Single-residue swaps in a nanobody designed against YybR

The target was the putative HTH-type transcriptional regulator YybR from Actinomycetes, possibly a single domain of it: MTRSRALDPNVCGVTAAIAVIDGKWKTALLWLLESGPRRPGELRRLLPGLTEKVLTQALREMETDGLVHREVHDVLPLKTEYSLTGFGRELSEALAPVSDWGHRRLERLTTAPEGRPAS

The starting nanobody, numbered sequentially rather than by an antibody scheme, was: EVQLVESGGGVVQPGGSLRLSCAASGFTISTSLMYWYRQAAGIERELIATIYSFGITKYVDSVKGRFTISRDNSENTMYLQMNSLRAEDTGLYYCARREGSFTPPGYWGQGTLVTVSS

The two are predicted to dock like this:
């Protein structure tokens, strides 16, 4: 076996997982939805800089990828809520160690203003 | 109010068994991502076992096959069954929970001491 397809992104599980969270907002949306259903307006208020158009597109893509569920409540004024699916929650939990690694990387890249060392 | 309380530690001979308990309040343990850590003297806490909200478990190689996580819905308690204990298993054992998947664990118990003497 002199040839390998180890770099084929369609057969690499990590590449497949990254493809569904690509972009600035999807990991933040996963994070916010872990605590329960949220309305789009609430998501926008919690994520400064996120426009309605960008949020709507991200949520539709996440719904297509099976990560979120959209529910419409029609008893009073029409209300739309988004929540994680079981598959979306599995992905969030699978990302926990990656997040830990990412935090260590951020500490290496940034020199935060240091308080005086206790010594 | 989230609280975790470990119990069941003690002194055992090598090859012995112990079952640790992690009693939880303020959330439902049987549907939560939960961890067991251990800490030997002078060393950072080591993650040793994970149970995911959907029941999947993972273990570090040094305990795989010897330790088993389980949960009991009726008592809101997670367990760690430890078999074939070795001297290097000596340490404080903690259960832990994250506030969310993308932050380090922020909820810890006080720990229960396991001593494997030989």
């Amino acid at each position: 076996m002199t040839r390998s397809r180890a770099l084929d992104p369609n057969v690499c599980g990590v590449t497949a997982a990254i493809a569904v969270i690509d972009g600035k907002w999807k990991t933040a949306l996963l994070w916010l939805l872990e605590s329960g259903p949220r309305r789009p307006g609430e998501l926008r208020r919690l994520l400064p800089g996120l426009t309605e158009k960008v949020l709507t597109q991200a949520l539709r893509e996440m719904e297509t990828d099976g990560l979120v569920h959209r529910e419409v409540h029609d008893v009073l004024p029409l209300k739309t809520e988004y929540s994680l699916t079981g598959f979306g929650r599995e992905l969030s939990e699978a990302l926990a160690p990656v997040s830990d690694w990412g935090h260590r990387r951020l500490e290496r890249l940034t020199t935060a203003p240091e308080g005086r060392p206790a010594s | 109010e989230v609280q975790l309380v470990e119990s069941g530690g003690g002194v055992v001979q090598p090859g012995g068994s112990l079952r640790l308990s992690c009693a939880a309040s303020g959330f439902t343990i049987s549907t939560s991502l939960m961890y067991w850590y251990r800490q030997a003297a002078g060393i950072e806490r080591e993650l040793i076992a994970t149970i995911y909200s959907f029941g999947i478990t993972k273990y570090v190689d040094s305990v795989k096959g010897r330790f088993t996580i389980s949960r009991d819905n009726s008592e809101n308690t997670m367990y760690l069954q430890m078999n074939s204990l070795r001297a290097e298993d000596t340490g404080l054992y903690y259960c832990a929970r994250r506030e969310g998947s993308f932050t380090p664990p922020g909820y810890w118990g006080q720990g229960t001491l396991v001593t494997v003497s030989s």

All structures and binding effects described here were predicted computationally, and none was measured in a laboratory.

The first variant, p.Phe54Tyr, added a hydroxyl to a CDR2 ring that rested against target Glu90. Binding was predicted to be stronger than that of the starting design. Tyr54 touched both Glu90 and Glu93, and binder Pro104 gained a contact with target His103. A more polar ring probably suited this acidic patch, and the swap was kept.

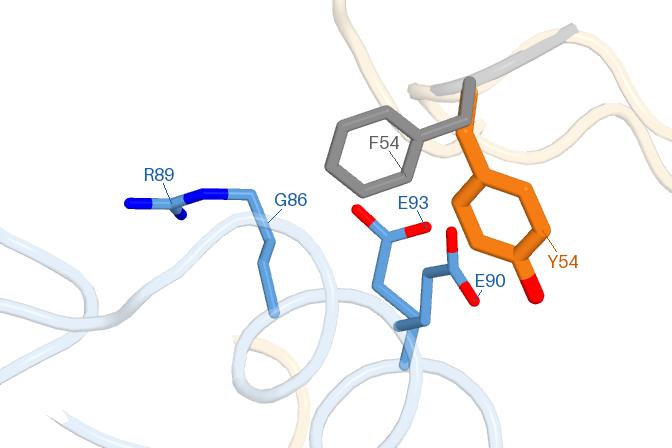
The p.Phe54Tyr swap, with the old side chain in gray, the new one in orange, and target Gly86, Arg89, Glu90 and Glu93 in blue. Each close-up shows one of several predicted models, with close polar atoms joined by dashes; the text follows the consensus of the predictions, so the two can differ.

In p.Lys58Tyr, an aromatic ring replaced a CDR2 lysine that had no steady target contact. The computed verdict was a large loss. The variant could not be placed reliably on the target, and direct contacts did not explain why.

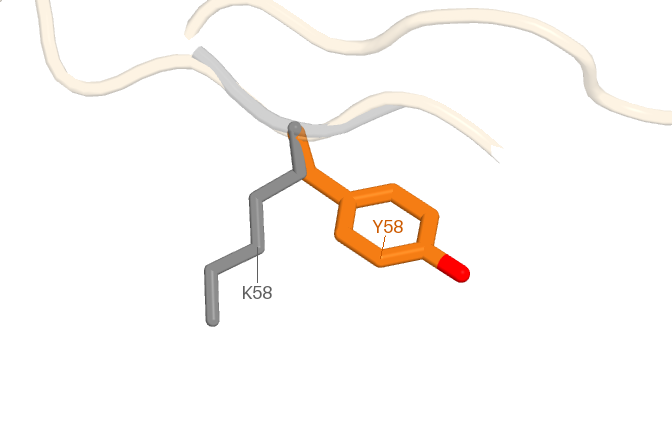
The p.Lys58Tyr variant laid onto the earlier design's pose, with no target residue near enough to draw.

The p.Tyr52Leu swap removed a CDR2 ring that lay against target Glu93. Modelled binding became much worse. No dependable binding arrangement emerged, suggesting that branched leucine could not replace the flat tyrosine surface beside the glutamate.

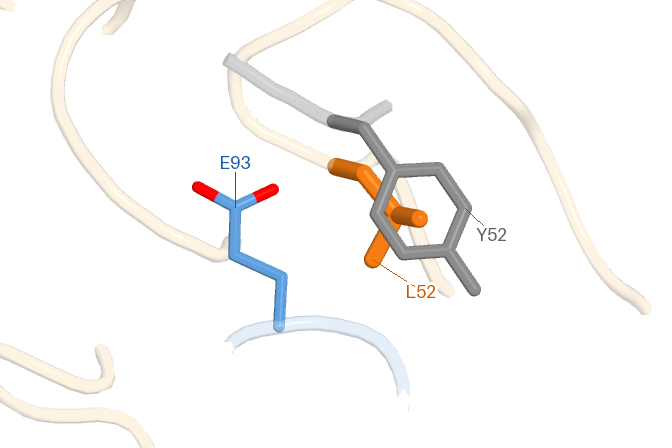
The p.Tyr52Leu swap beside target Glu93.

In CDR3, p.Pro105Ile replaced a proline that made no consistent contact with the target. The swap was predicted to improve binding and was carried forward. Ile105 made no steady contact either, so the benefit may have arisen indirectly, through loop shape or flexibility.

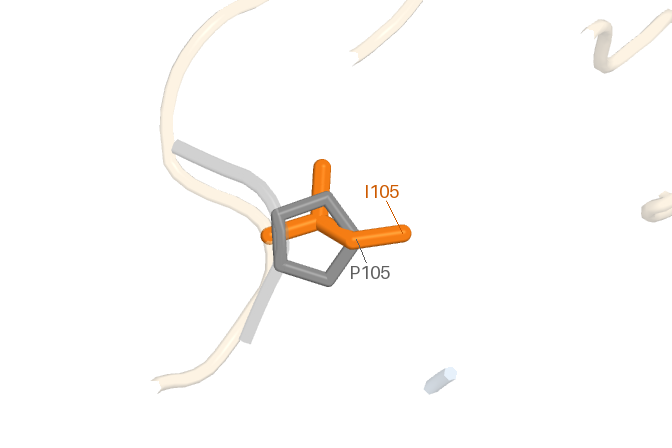
The p.Pro105Ile swap, with no target residue close enough to show.

The p.Ser101Phe swap enlarged a CDR3 serine that touched target Ser92 and hydrogen-bonded to Glu34 through both backbone and side chain. In the model, this variant bound more loosely than the best design so far. Phe101 kept the backbone bond and contacted target Glu34, Leu84, Arg89, Ser92 and Glu93, while binder Phe102 lost target Thr27. The wider packing apparently did not make up for the missing hydroxyl bond.

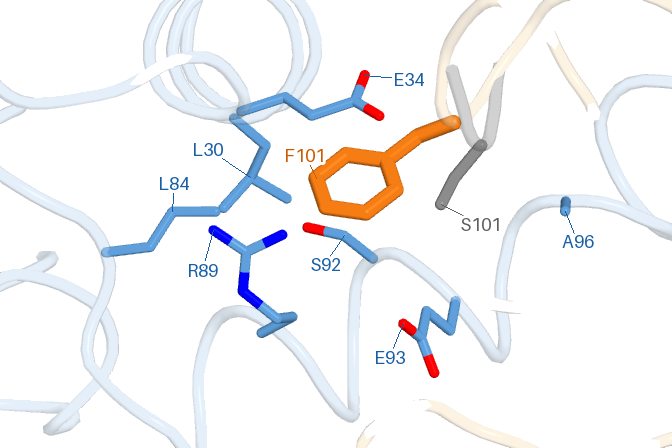
The p.Ser101Phe swap among target residues including Glu34, Leu84, Arg89, Ser92 and Glu93.

The p.Phe102Ile swap altered a CDR3 residue nestled among target Thr27, Leu30, Trp31, Ser92 and Leu95, with its backbone bonded to Ser99. Binding was predicted to be far weaker. Ile102 retained that bond but packed against only Trp31 and Leu95. Although binder Ser101 gained a contact with target Glu93, the smaller side chain probably left a largely hydrophobic pocket underfilled.

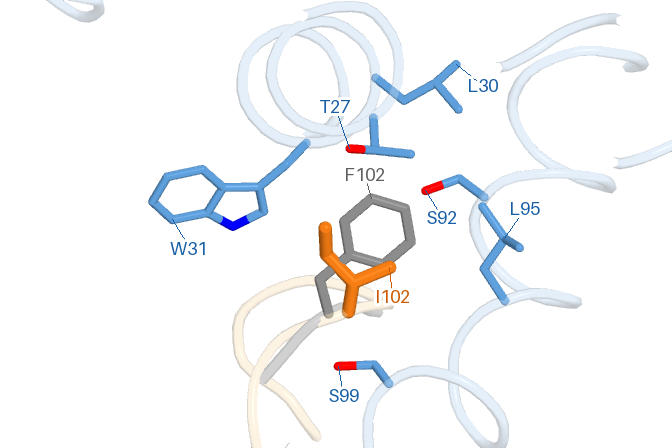
The p.Phe102Ile swap with target Thr27, Leu30, Trp31, Ser92, Leu95 and Ser99.

With p.Arg98Ser, a short polar residue replaced a CDR3 arginine that lay against target Ala96 and formed a salt bridge with Asp100. The prediction was a large loss. No reliable complex was obtained, plausibly because serine had neither the reach nor the charge to pair with the aspartate.

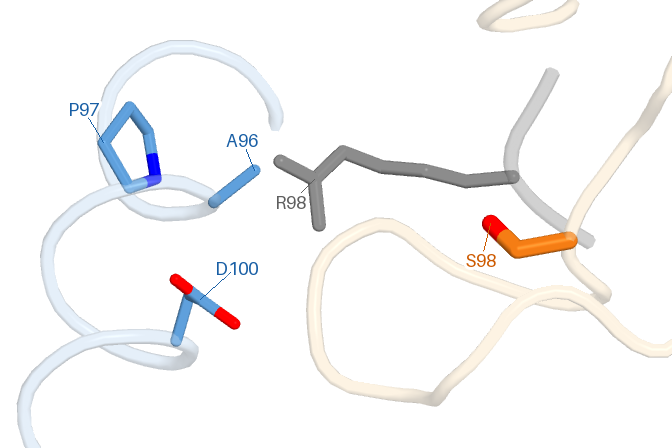
The p.Arg98Ser swap near target Ala96, Pro97 and Asp100.

The p.Tyr54Arg swap put a positive charge where tyrosine touched target Glu90 and Glu93. Predicted binding stayed about where it was. Arg54 contacted Gly86 and formed a salt bridge with Glu90 but no longer touched Glu93, apparently an even trade. Tyr54 was retained.

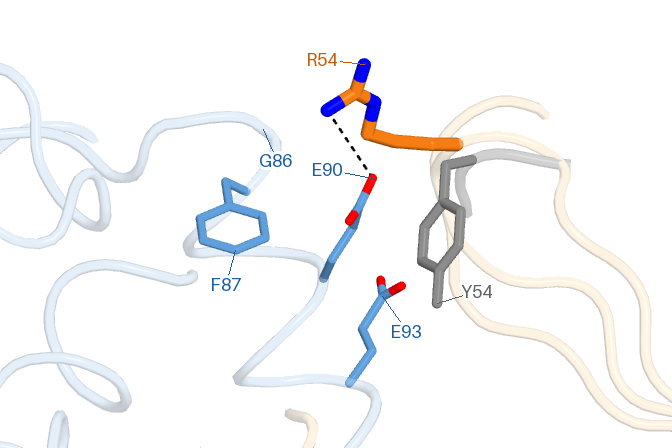
The p.Tyr54Arg swap with target Gly86, Phe87, Glu90 and Glu93.

In p.Ser101Lys, a long, charged side chain replaced the serine that bonded to target Glu34 and touched Ser92. The swap was predicted to weaken binding greatly. The variant had no well-defined placement on the target. Despite the nearby glutamates, lysine seemed unable to stand in for a compact hydrogen-bonding group.

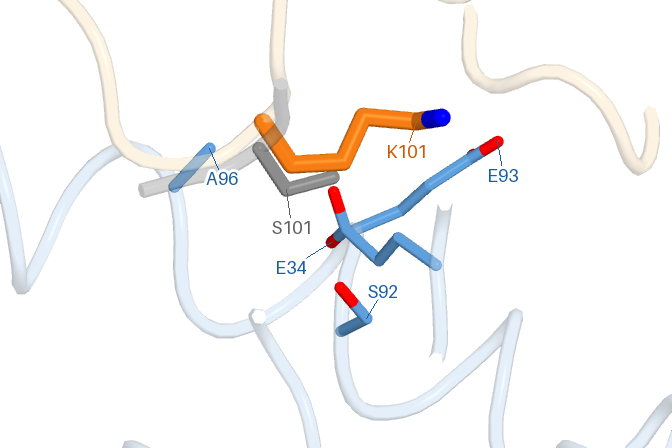
The p.Ser101Lys swap near target Glu34, Ser92, Glu93 and Ala96.

The p.Ser101Leu swap made the same partner of target Glu34 hydrophobic. The resulting sequence bound far more loosely in the model. Leu101 kept the backbone bond and touched Glu34, Ser92 and Glu93. All three replacements lacked the serine hydroxyl, a likely shared cause, and size alone did not explain why phenylalanine cost the least.

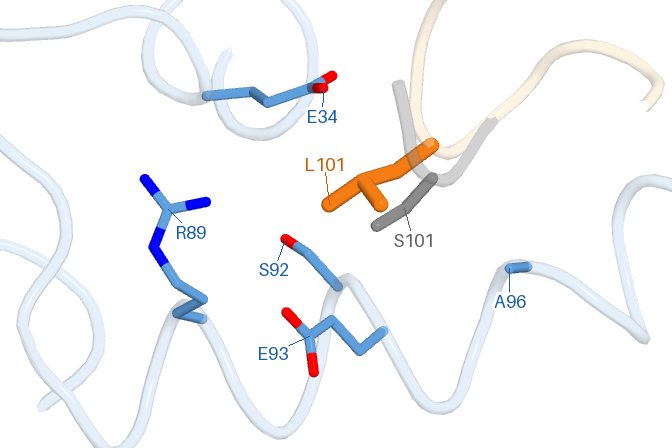
The p.Ser101Leu swap with target Glu34, Arg89, Ser92, Glu93 and Ala96.

The p.Pro104Tyr variant changed the CDR3 proline resting on target His103. Computed binding was far weaker than that of the best design so far. Tyr104 still touched His103, and binder Ser101 gained a hydrogen bond to the backbone of target Ser92, so the contacts did not account for the loss. Proline's rigidity may have supported the loop.

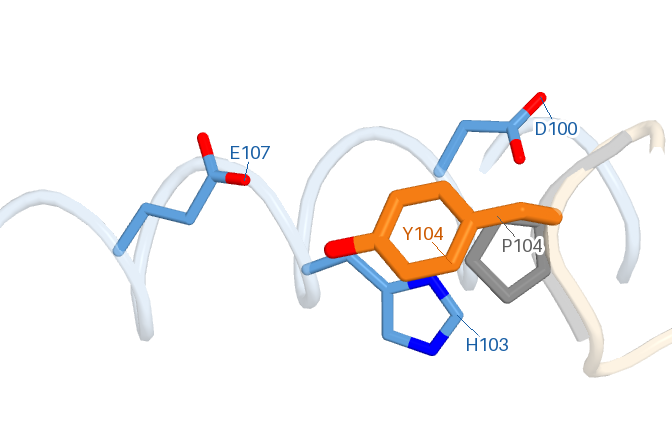
The p.Pro104Tyr swap beside target Asp100, His103 and Glu107.

The p.Gly100Asn swap added an amide side chain where CDR3 only grazed target Glu34. The computed verdict was a large gain, and the swap was kept. Asn100 packed against target Trp31 and hydrogen-bonded to both the Trp31 backbone and Glu34. The amide probably anchored the loop by engaging polar groups that glycine had left unused.

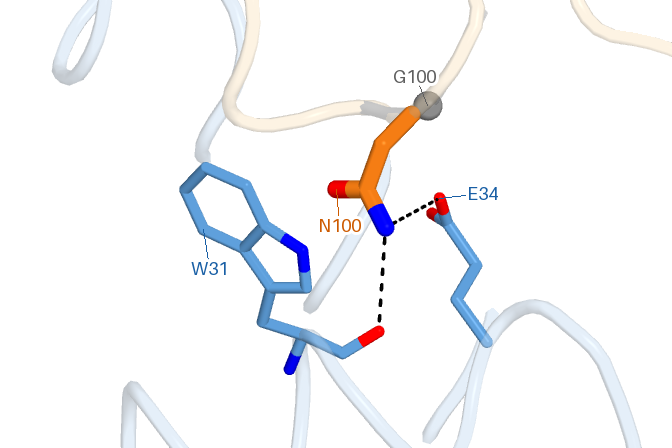
The p.Gly100Asn swap with target Trp31 and Glu34.

Next, p.Asn100Trp exchanged this link to target Trp31 and Glu34 for a bulky ring. Modelled binding became worse. Trp100 lay against Glu34 and Ser35 without either hydrogen bond, and binder Phe102 lost target Thr27. Well-placed polar groups appeared to matter more here than added surface.

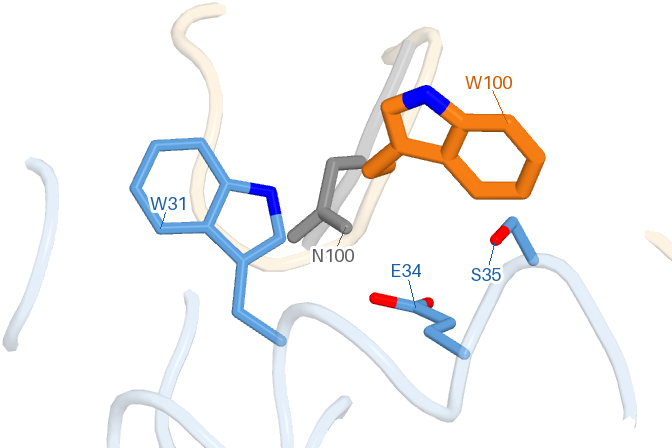
The p.Asn100Trp swap near target Trp31, Glu34 and Ser35.

The p.Arg98Leu swap placed a hydrophobic residue where arginine met target Ala96 and Asp100. It was predicted to weaken binding substantially. Leu98 only brushed Ala96, and the salt bridge was gone. Binder Asn100 touched target Glu34 without bonding to it, while binder Phe102 and Thr103 lost target Thr27 and Trp31, respectively. Binder Ser101 gained a contact with Ala96 and a bond to the Ser92 backbone, suggesting that the loop shifted without its charged anchor.

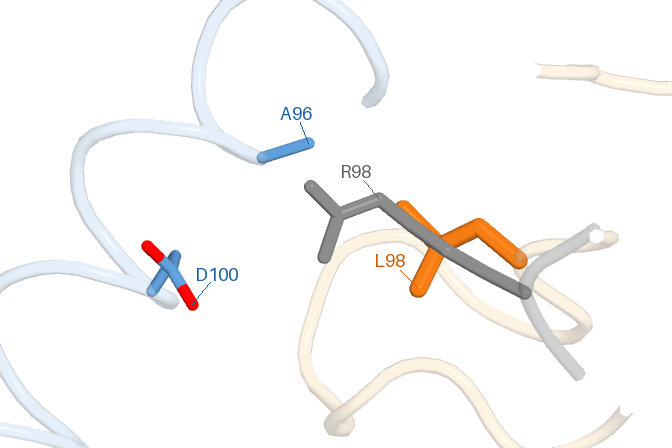
The p.Arg98Leu swap beside target Ala96 and Asp100.

In CDR2, p.Ser53Gly trimmed a serine that hydrogen-bonded to target Glu93 through both backbone and hydroxyl. This sequence was predicted to bind far more loosely. Only the backbone bond remained, so the missing hydroxyl, perhaps together with greater flexibility, was the likely cause.

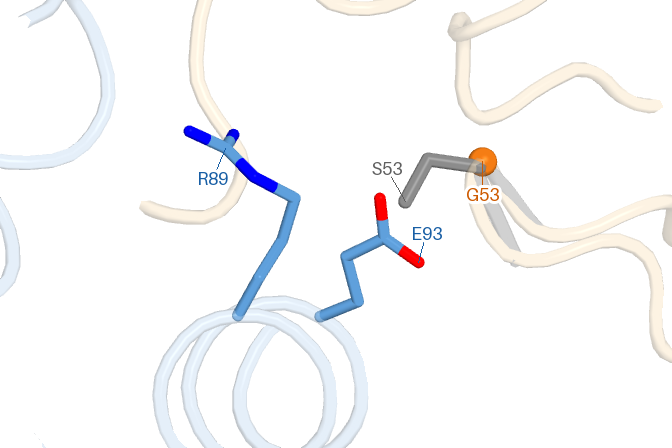
The p.Ser53Gly swap with target Arg89 and Glu93.

The p.Asn100Ser swap shortened the polar side chain linking target Trp31 and Glu34. Binding was predicted to be weaker than that of the best design so far. Ser100 hydrogen-bonded to Trp31 but not Glu34, and binder Phe102 lost target Thr27. Serine was probably too short to span both partners.

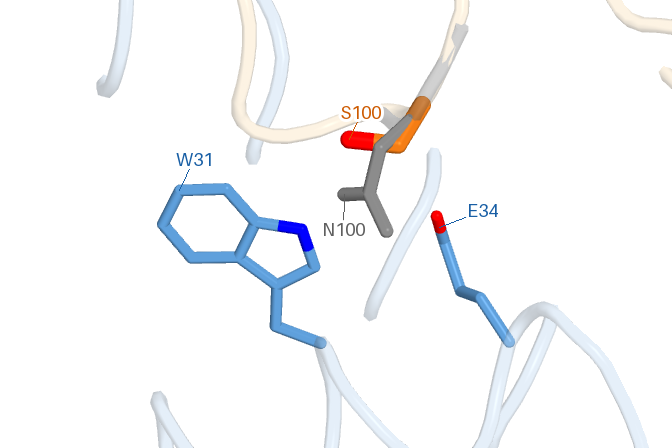
The p.Asn100Ser swap with target Trp31 and Glu34.

The p.Arg98Asp swap reversed the charge of the residue that touched target Ala96 and paired with Asp100. The prediction was a large loss. No trustworthy binding arrangement was found, consistent with removal of the salt bridge and possible repulsion between the aspartates.

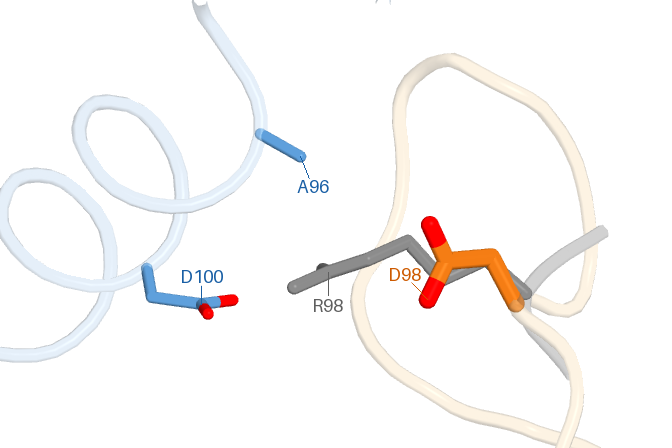
The p.Arg98Asp variant laid onto the earlier design's pose, near target Ala96 and Asp100.

The best design overall carried p.Phe54Tyr/p.Gly100Asn/p.Pro105Ile, had a confidently modelled interface and was predicted to bind far better than the starting nanobody: EVQLVESGGGVVQPGGSLRLSCAASGFTISTSLMYWYRQAAGIERELIATIYSYGITKYVDSVKGRFTISRDNSENTMYLQMNSLRAEDTGLYYCARRENSFTPIGYWGQGTLVTVSS

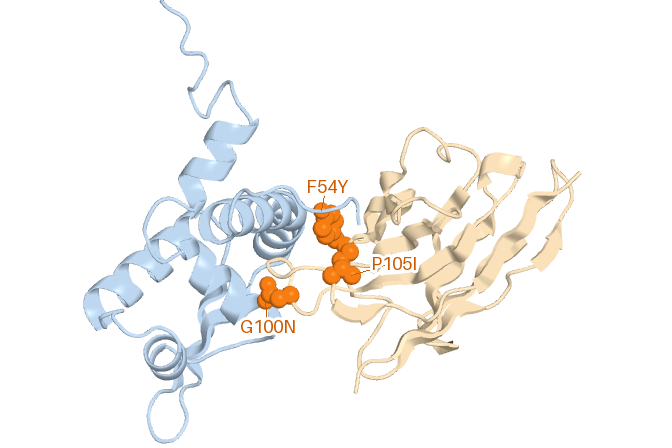
The final complex, with the target in pale blue, the binder in pale orange and the changed side chains as orange spheres.

Overall, the predictions favored a binder that met the target's helices with an aromatic anchor and closely fitted polar groups. In CDR3, this meant Phe102 in the pocket around target Trp31 and Leu95, positively charged Arg98 opposite Asp100, the Asn100 amide bridging Trp31 and Glu34, and the small Ser101 hydroxyl on Glu34. In CDR2, it meant the Tyr52 ring and Ser53 hydroxyl at target Glu93, with tyrosine or arginine at binder position 54 beside Glu90. Binder Lys58, Pro104 and Ile105 were also preferred over the alternatives tested, for reasons the contacts left unclear. The predictions argued against removing the charge at position 98, making positions 52 or 102 aliphatic, and giving up side-chain hydrogen bonds at 53, 100 or 101, even in exchange for broader packing.